User: The target is a helix-turn-helix conjugative transposon-like domain-containing protein from Paenibacillus.

Target sequence: MEKKVPQISLSEDEFIELLLLARQNNKEATLRLIQHFEDDILYLSKFINMPSEDAVQSIKLELLQLIKHGSYGCITSD

Starting nanobody, numbered sequentially along the chain: QVQLVETGGGLVQAGGSLRLSCVASGGLSSLSVVGWFRQAPGKERDFVAGIIVSVDFPYYQDSVKGRFTISRDNAKNTVYLQMNSLKPEDTAVYYCKARLRSGYNPDETYEVWGRGTLVTVSS

Modelled complex:
Amino acid sequence: MEKKVPQISLSEDEFIELLLLARQNNKEATLRLIQHFEDDILYLSKFINMPSEDAVQSIKLELLQLIKHGSYGCITSD
Amino acid sequence: QVQLVETGGGLVQAGGSLRLSCVASGGLSSLSVVGWFRQAPGKERDFVAGIIVSVDFPYYQDSVKGRFTISRDNAKNTVYLQMNSLKPEDTAVYYCKARLRSGYNPDETYEVWGRGTLVTVSS
Repeated sequence: MEKKVPQISLSEDEFIELLLLARQNNKEATLRLIQHFEDDILYLSKFINMPSEDAVQSIKLELLQLIKHGSYGCITSD
Repeated sequence: QVQLVETGGGLVQAGGSLRLSCVASGGLSSLSVVGWFRQAPGKERDFVAGIIVSVDFPYYQDSVKGRFTISRDNAKNTVYLQMNSLKPEDTAVYYCKARLRSGYNPDETYEVWGRGTLVTVSS
């Protein structure tokens, strides 16, 4: 039986490509980026003093704003 | 094994500034999220700010938004909390906490806390 392997992150090239597409308003790339960070978003939401669904929505909105309008210094390390 | 060490705490007058540092012994590449928390005497630890390391995405508790900035420097393996316009209500022990990236044993704890650094804001 194959062992469980932790989820492998996107390659640096794949991540940068998705960022560029999302900044050009590509909805599928935007969704893929949000999905990539879903576990991190859920983790942060646990610490926010508001209903969990509202906290998740708030974090997603701010992440989307960063993706579309933020600094280009967002580089993943793999 | 990742260890976190906070530095930069101290005594400062209201309206002043401090920068806290959280140095990660295993480097930032092993971490998915780093957060700053604070605990005032007799209170529970409260979230202050967090960063998703890979995308440099900061998120702030409303009470510090506009005054505090979380950032990271991968070359120095450090997450910073720049605290401006400090108020006596910001007095607390500040802790950094990190969530490790997936790739470690899923049955083990994926989080680590630092030892804390004291910030005192006098009026």

Every structure and outcome here is predicted, and none rests on measurement.

Can you tell me whether Asp107Tyr in the binder improves or worsens binding?

Expert: Neither; it is predicted to be neutral. This CDR3 position makes no lasting contact with the target as aspartate or as tyrosine, so the starting design remains the baseline.

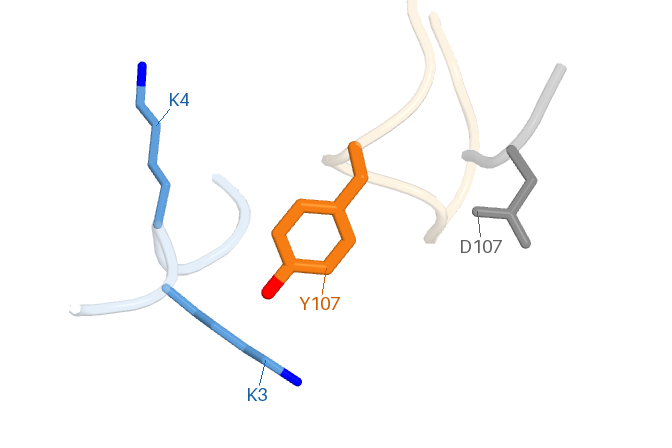
Asp107Tyr near target Lys3 and Lys4, with the old side chain gray, the new one orange and target residues blue. These views use one predicted model apiece and draw its polar contacts as dashes; only those that persist from model to model count as bonds in the text.

User: True or false: the Phe57Tyr/Arg101Lys variant binds less tightly than the baseline.

Expert: True, according to the prediction. In CDR2, Phe57 lies against target Ile59, Glu62, Leu63 and Leu66. Tyrosine keeps these, adds Leu44 and hydrogen-bonds to Glu62, while binder Ser32 gains a hydrogen bond to target Asp40. However, binder Tyr59 loses target Ser58, and binder Lys65 loses its salt bridge to Glu62. The hydroxyl may disturb that polar network, though the CDR3 mutation, which removes a glancing contact with target Ser9, could contribute.

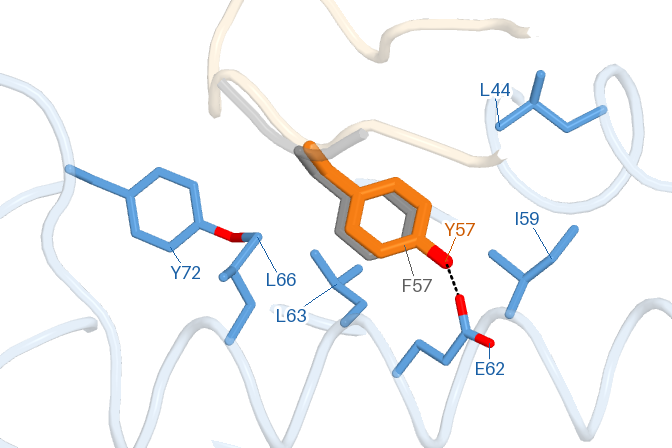
Phe57Tyr among target Leu44, Ile59, Glu62, Leu63 and Leu66.

User: Is Ile52Arg likely to strengthen binding?

Expert: No, it is predicted to weaken it greatly. Ile52 in CDR2 nestles against target Phe37, Asp40 and Leu44, and with arginine no reliable binding arrangement emerges. A long, charged side chain probably fits this largely hydrophobic spot badly, despite the nearby aspartate.

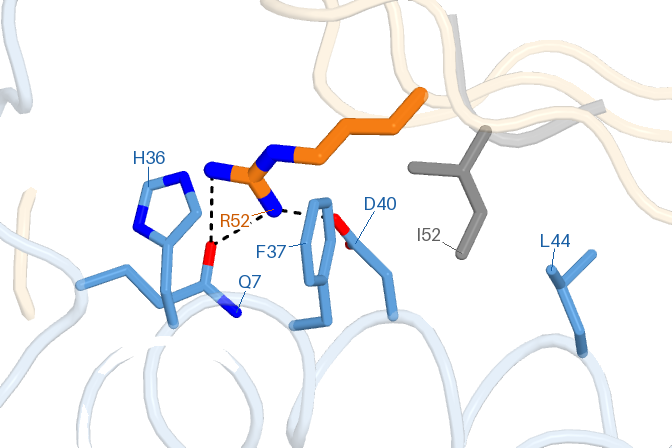
Ile52Arg with target Phe37, Asp40 and Leu44.

User: Hypothetically, would Phe57Trp/Tyr104Arg make the binder worse or better?

Expert: Worse, in the model. The binder shifts, and Trp57 retains only target Leu63 from phenylalanine's partners. In CDR3, Tyr104 grazes target Pro6, whereas arginine finds no stable partner. The larger ring at 57 may fit poorly, but the two effects cannot be separated.

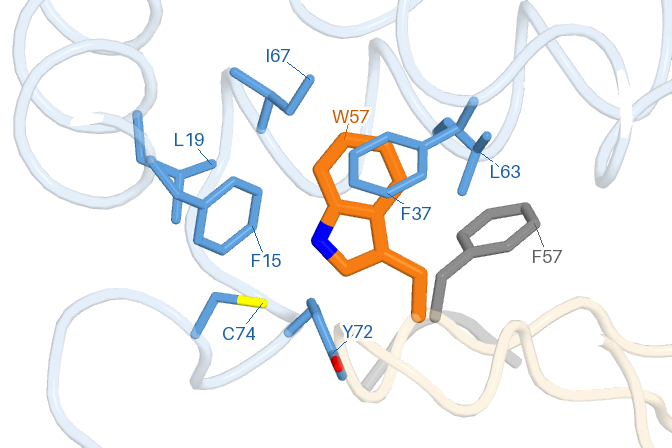
Phe57Trp with target Phe15, Leu19, Phe37 and Leu63.

User: Were the binder to carry Val55Glu, how would it fare?

Expert: Likely worse than the baseline. Val55 in CDR2 touches target Phe37. Glutamate adds target Phe15 and His36, with hydrogen bonds to His36 and, through backbone, to Tyr72. Yet the binder moves, and although its Phe57 gains Tyr72, its Tyr59 no longer rests against target Ser58. Placing a charge among aromatic rings may cost more than the new contacts return.

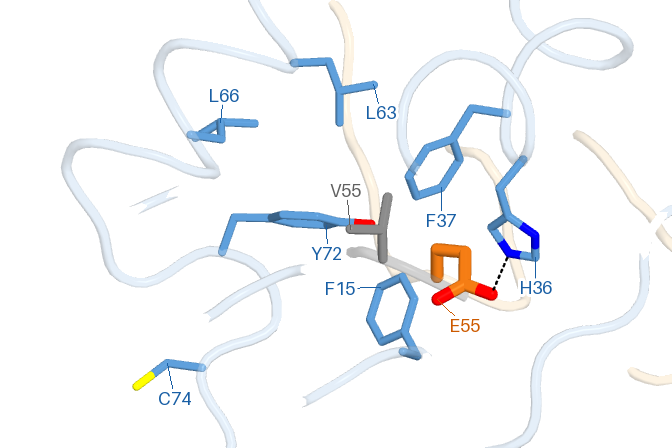
Val55Glu with target Phe15, His36, Phe37 and Tyr72.

User: Quick sanity check on Val33Gly/Gly103Thr: gain, loss, or wash?

Expert: A large predicted loss, with no dependable placement on the target. Val33 in CDR1 covers target Asp40, Tyr43 and Leu44, while Gly103 in CDR3 has no regular partner. Removing the valine side chain plausibly leaves a gap, but replacing the flexible glycine could also distort CDR3.

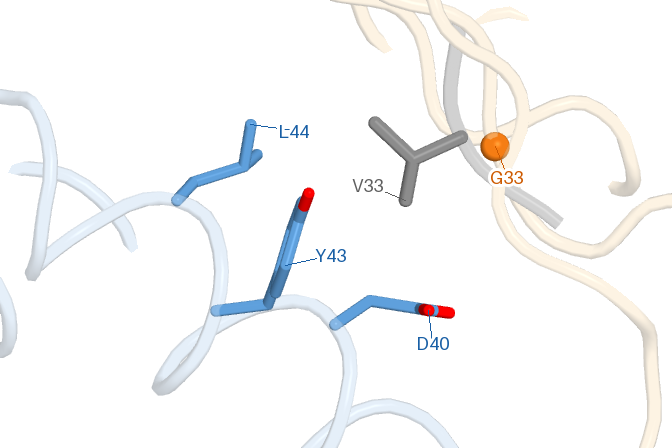
Val33Gly beside target Asp40, Tyr43 and Leu44.

User: Does Tyr59His improve or worsen binding?

Expert: It worsens predicted binding sharply. Tyr59 in CDR2 spans target Ile48, Ser58, Ile59 and Glu62 and hydrogen-bonds to Ser58. Histidine keeps Ile48 and forms a hydrogen bond to Glu62, but gives up the rest. Its smaller, more polar ring seems unable to cover this surface.

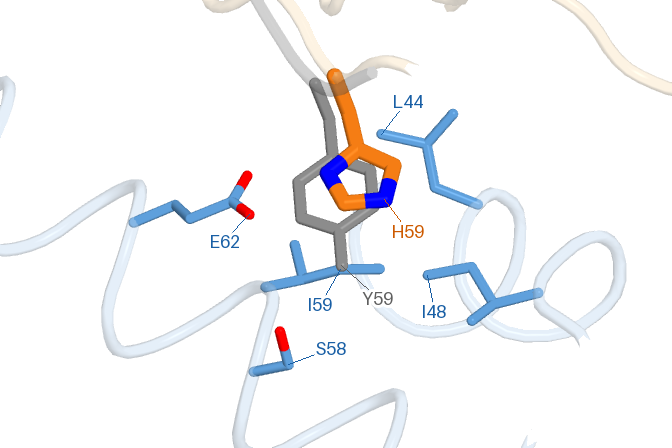
Tyr59His with target Ile48, Ser58, Ile59 and Glu62.

User: True or false: Glu111Pro binds less tightly than the baseline.

Expert: True, as modelled. Glu111 in CDR3 leans on target Tyr43 and hydrogen-bonds to it. Proline does neither and may also constrain the loop. A new hydrogen bond from binder Ser32 to target Asp40 apparently does not compensate.

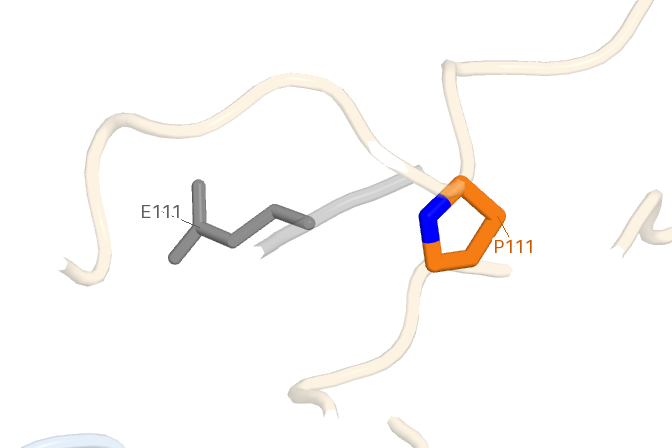
Glu111Pro, with no target residue near enough to draw.

User: Is Phe57Lys likely to strengthen binding?

Expert: No, it is expected to weaken it severely. Lysine forms a salt bridge with target Glu62 but abandons Ile59, Leu63 and Leu66. Other contacts rearrange: binder Tyr59 loses its hydrogen bond to target Ser58, for instance, while binder Lys97 gains one to target Tyr43. This lone mutation suggests that hydrophobic coverage matters more here than charge pairing.

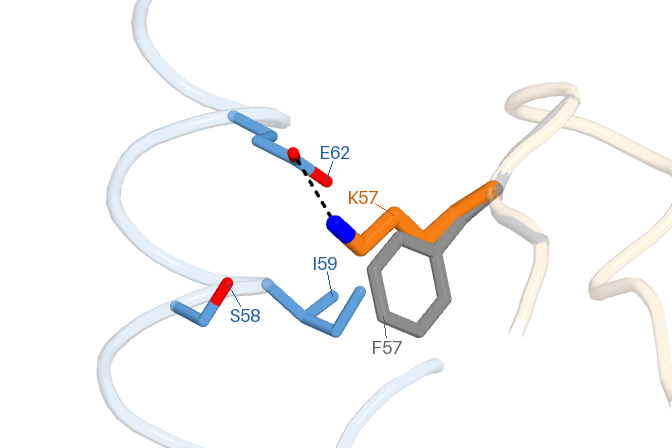
Phe57Lys with target Ser58, Ile59 and Glu62.

User: Would Phe57Trp/Ser102His make the binder worse or better?

Expert: Worse, by prediction. Trp57 keeps target Leu63 and Leu66 and reaches Phe37, but loses Ile59 and Glu62. His102 in CDR3 only brushes target Gln7, where serine has no firm contact. Both tryptophan variants reposition the binder, hinting that the ring is too bulky, although neither tests it alone.

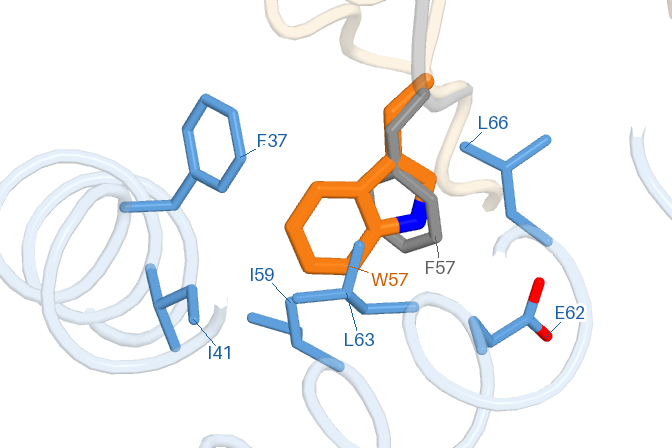
Phe57Trp with target Phe37, Ile59, Glu62, Leu63 and Leu66.

User: How would a binder carrying Val55Ile fare?

Expert: Likely better than the baseline. Isoleucine keeps valine's contact with target Phe37 and extends to Phe15. Glutamate reaches Phe15 too, so the benefit probably comes from filling this space with a nonpolar group. Val55Ile joins the baseline.

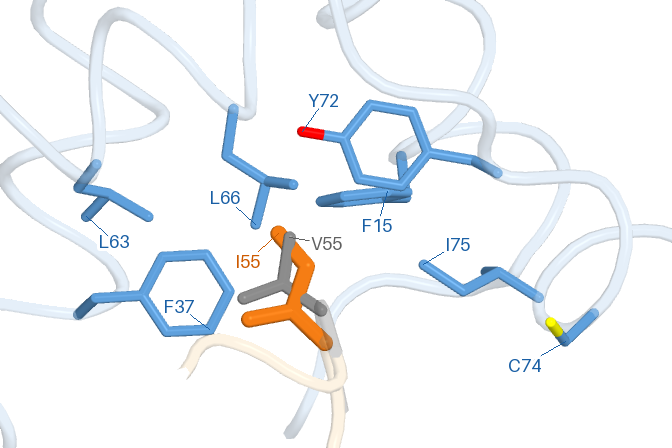
Val55Ile with target Phe15, Phe37, Leu63 and Leu66.

User: Asp107Tyr on this baseline: gain, loss, or wash?

Expert: A predicted wash. Again neither side chain engages the target consistently, and the mutation is not kept.

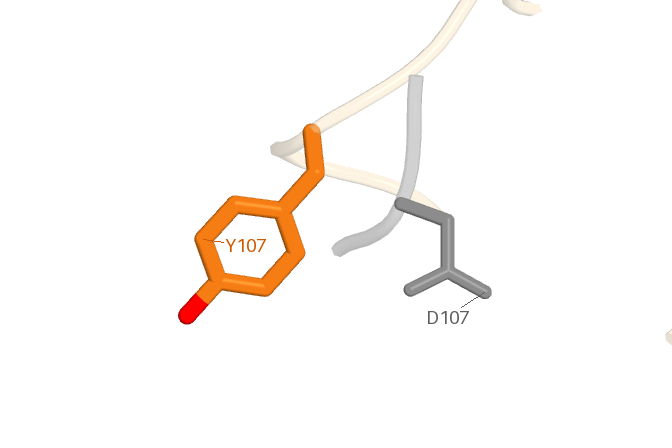
Asp107Tyr, with no target residue within drawing range.

User: Can you tell me whether Ile52Phe/Arg99Lys improves or worsens binding?

Expert: It improves predicted binding. Phe52 retains target Phe37, Asp40 and Leu44 and adds Ile41. In CDR3, Lys99 preserves arginine's salt bridge to target Asp40 and its contact with Tyr43. As the binder resettles, its Ser32 hydrogen-bonds to Asp40, and its Tyr59 picks up Leu44 while its Val33 lets go. Fuller hydrophobic packing at 52 is a plausible cause, though neither mutation is tested alone. Both enter the baseline.

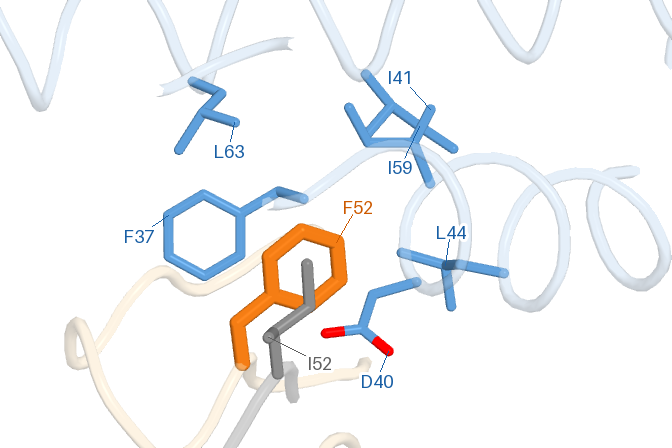
Ile52Phe with target Phe37, Asp40, Ile41 and Leu44.

User: True or false: Asp107Gln binds less tightly than the baseline.

Expert: False; computed binding is roughly equal. Glutamine, like aspartate, forms no persistent target contact, so the charge here seems unimportant. Asp107 stays.

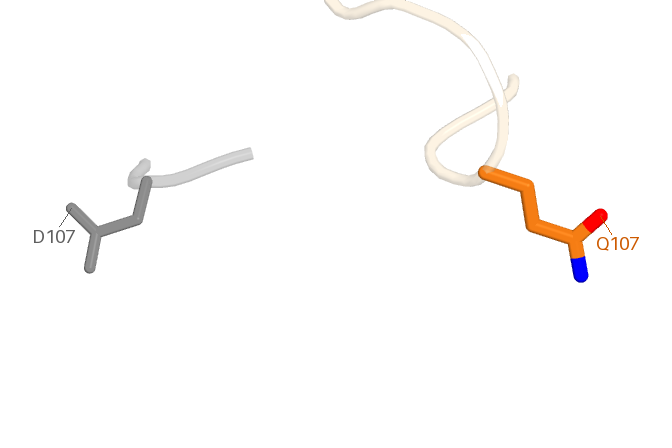
Asp107Gln, shown without target residues because none lies close.

User: Is Ser32Lys/Lys99Arg likely to strengthen binding?

Expert: No, it is probably neutral. In CDR1, Lys32 replaces serine's hydrogen bond to target Asp40 with a salt bridge. Arg99 keeps lysine's contacts and adds a hydrogen bond to the backbone of target Asp39, but binder Glu111 loses its bond to target Tyr43. These changes may offset one another, and the baseline stands.

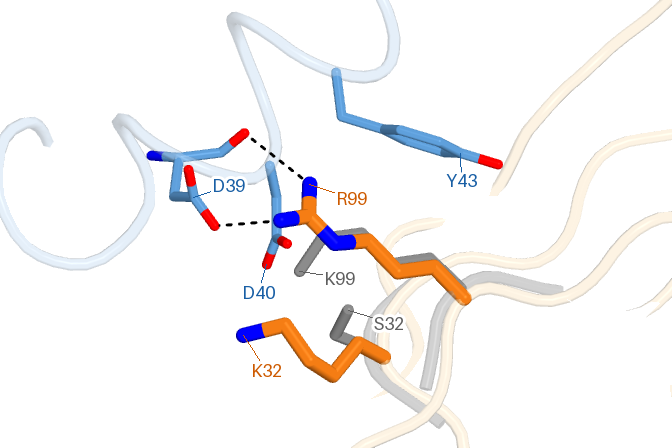
Ser32Lys/Lys99Arg with target Asp39, Asp40 and Tyr43.

User: Hypothetically, would Val33Trp/Tyr59Leu make the binder worse or better?

Expert: Much worse, the prediction says. Trp33 keeps target Asp40 and Tyr43 and regains Leu44, but Leu59 holds only target Leu44 and Ile59, giving up Ile48, Glu62 and the Ser58 hydrogen bond. The binder shifts, and its Gln61 bonds to the target backbone at Phe47 and Asn49, while its framework Phe47 loses Leu44. Given the histidine result, losing tyrosine probably hurts, though the bulky Trp33 may share the blame.

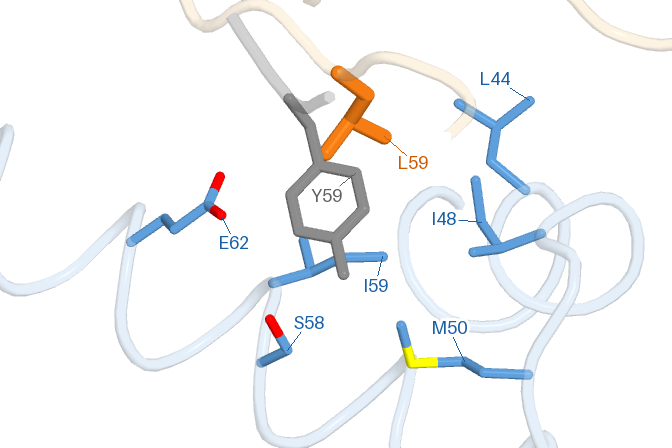
Tyr59Leu with target Leu44, Ile48, Ser58, Ile59 and Glu62.

User: Were the binder to carry Ser54Glu, how would it compare?

Expert: Likely better than the baseline. Ser54 in CDR2 only skims target Phe37, whereas glutamate lies against target Phe15 and His36 and hydrogen-bonds to His36. Glutamate at 55 makes that bond too, but from 54 it leaves the hydrophobic side chain at 55 in place, which may explain the difference. Ser54Glu is carried forward.

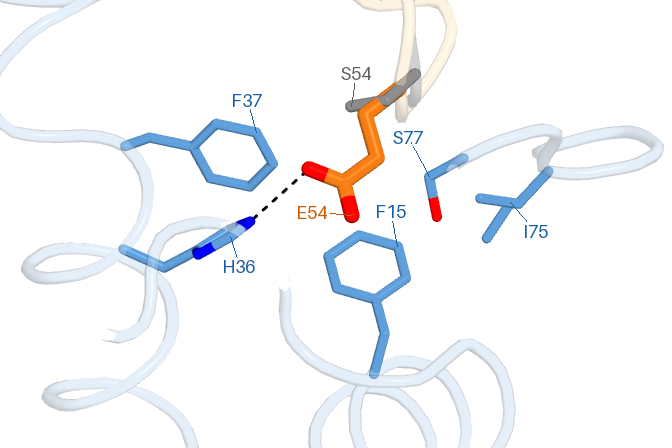
Ser54Glu with target Phe15, His36 and Phe37.

User: Quick check on Thr109Glu: gain, loss, or wash?

Expert: A wash, as computed. Thr109 in CDR3 rests against target Tyr43, and glutamate loses that contact without finding another. The contact therefore seems dispensable, and the baseline is unchanged.

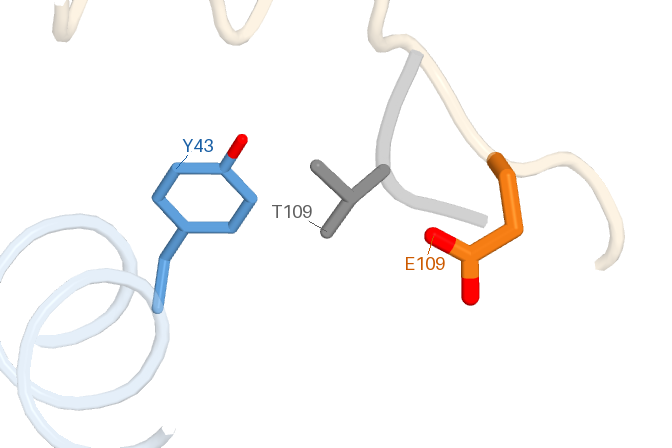
Thr109Glu beside target Tyr43.

User: Which design comes out best overall?

Expert: The one carrying Ile52Phe/Ser54Glu/Val55Ile/Arg99Lys. It is predicted to bind far better than the starting design, with a confidently modelled interface.

Its sequence is: QVQLVETGGGLVQAGGSLRLSCVASGGLSSLSVVGWFRQAPGKERDFVAGIFVEIDFPYYQDSVKGRFTISRDNAKNTVYLQMNSLKPEDTAVYYCKAKLRSGYNPDETYEVWGRGTLVTVSS

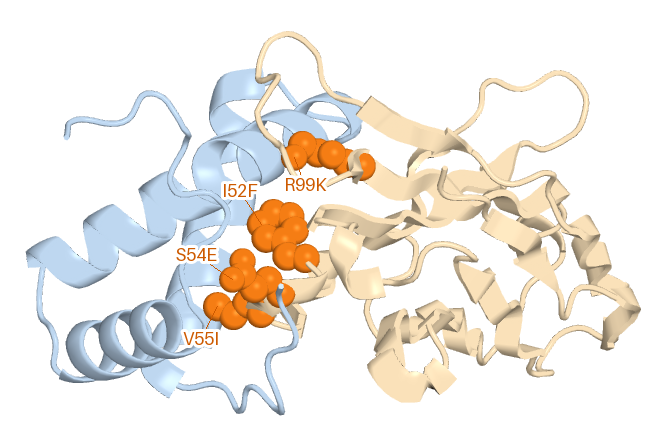
The final complex, with the target pale blue, the binder pale orange and the mutated side chains as orange spheres.

User: What does this target want from a binder?

Expert: The predictions favor a largely hydrophobic CDR2 laid across the target's helices. That means phenylalanine at 52 against target Phe37, Ile41 and Leu44; isoleucine at 55, which in the final model meets target Phe15, Leu19, Phe37, Leu63 and Leu66; and phenylalanine at 57 over target Ile59, Leu63 and Leu66. Tyrosine at 59 offers both a broad ring and a hydroxyl for target Ser58. Binder Val33 adds packing on target Tyr43, and the framework's Phe37 and Phe47 meet target Phe47.

Around this core, the models favor polar partners: binder Glu54 for target His36, Ser32 and a positive residue at 99 for Asp40, Glu111 for Tyr43, and Lys65 for Glu62. Binder positions 107 and 109 tolerate the mutations tried.

The predictions argue against charges at 52, 55 or 57, smaller replacements for Tyr59, and proline at 111. Tyrosine or tryptophan at 57 and glycine or tryptophan at 33 also look unfavorable, though each appears only alongside another mutation. A new hydrogen bond or salt bridge seems worthwhile only when the hydrophobic packing survives.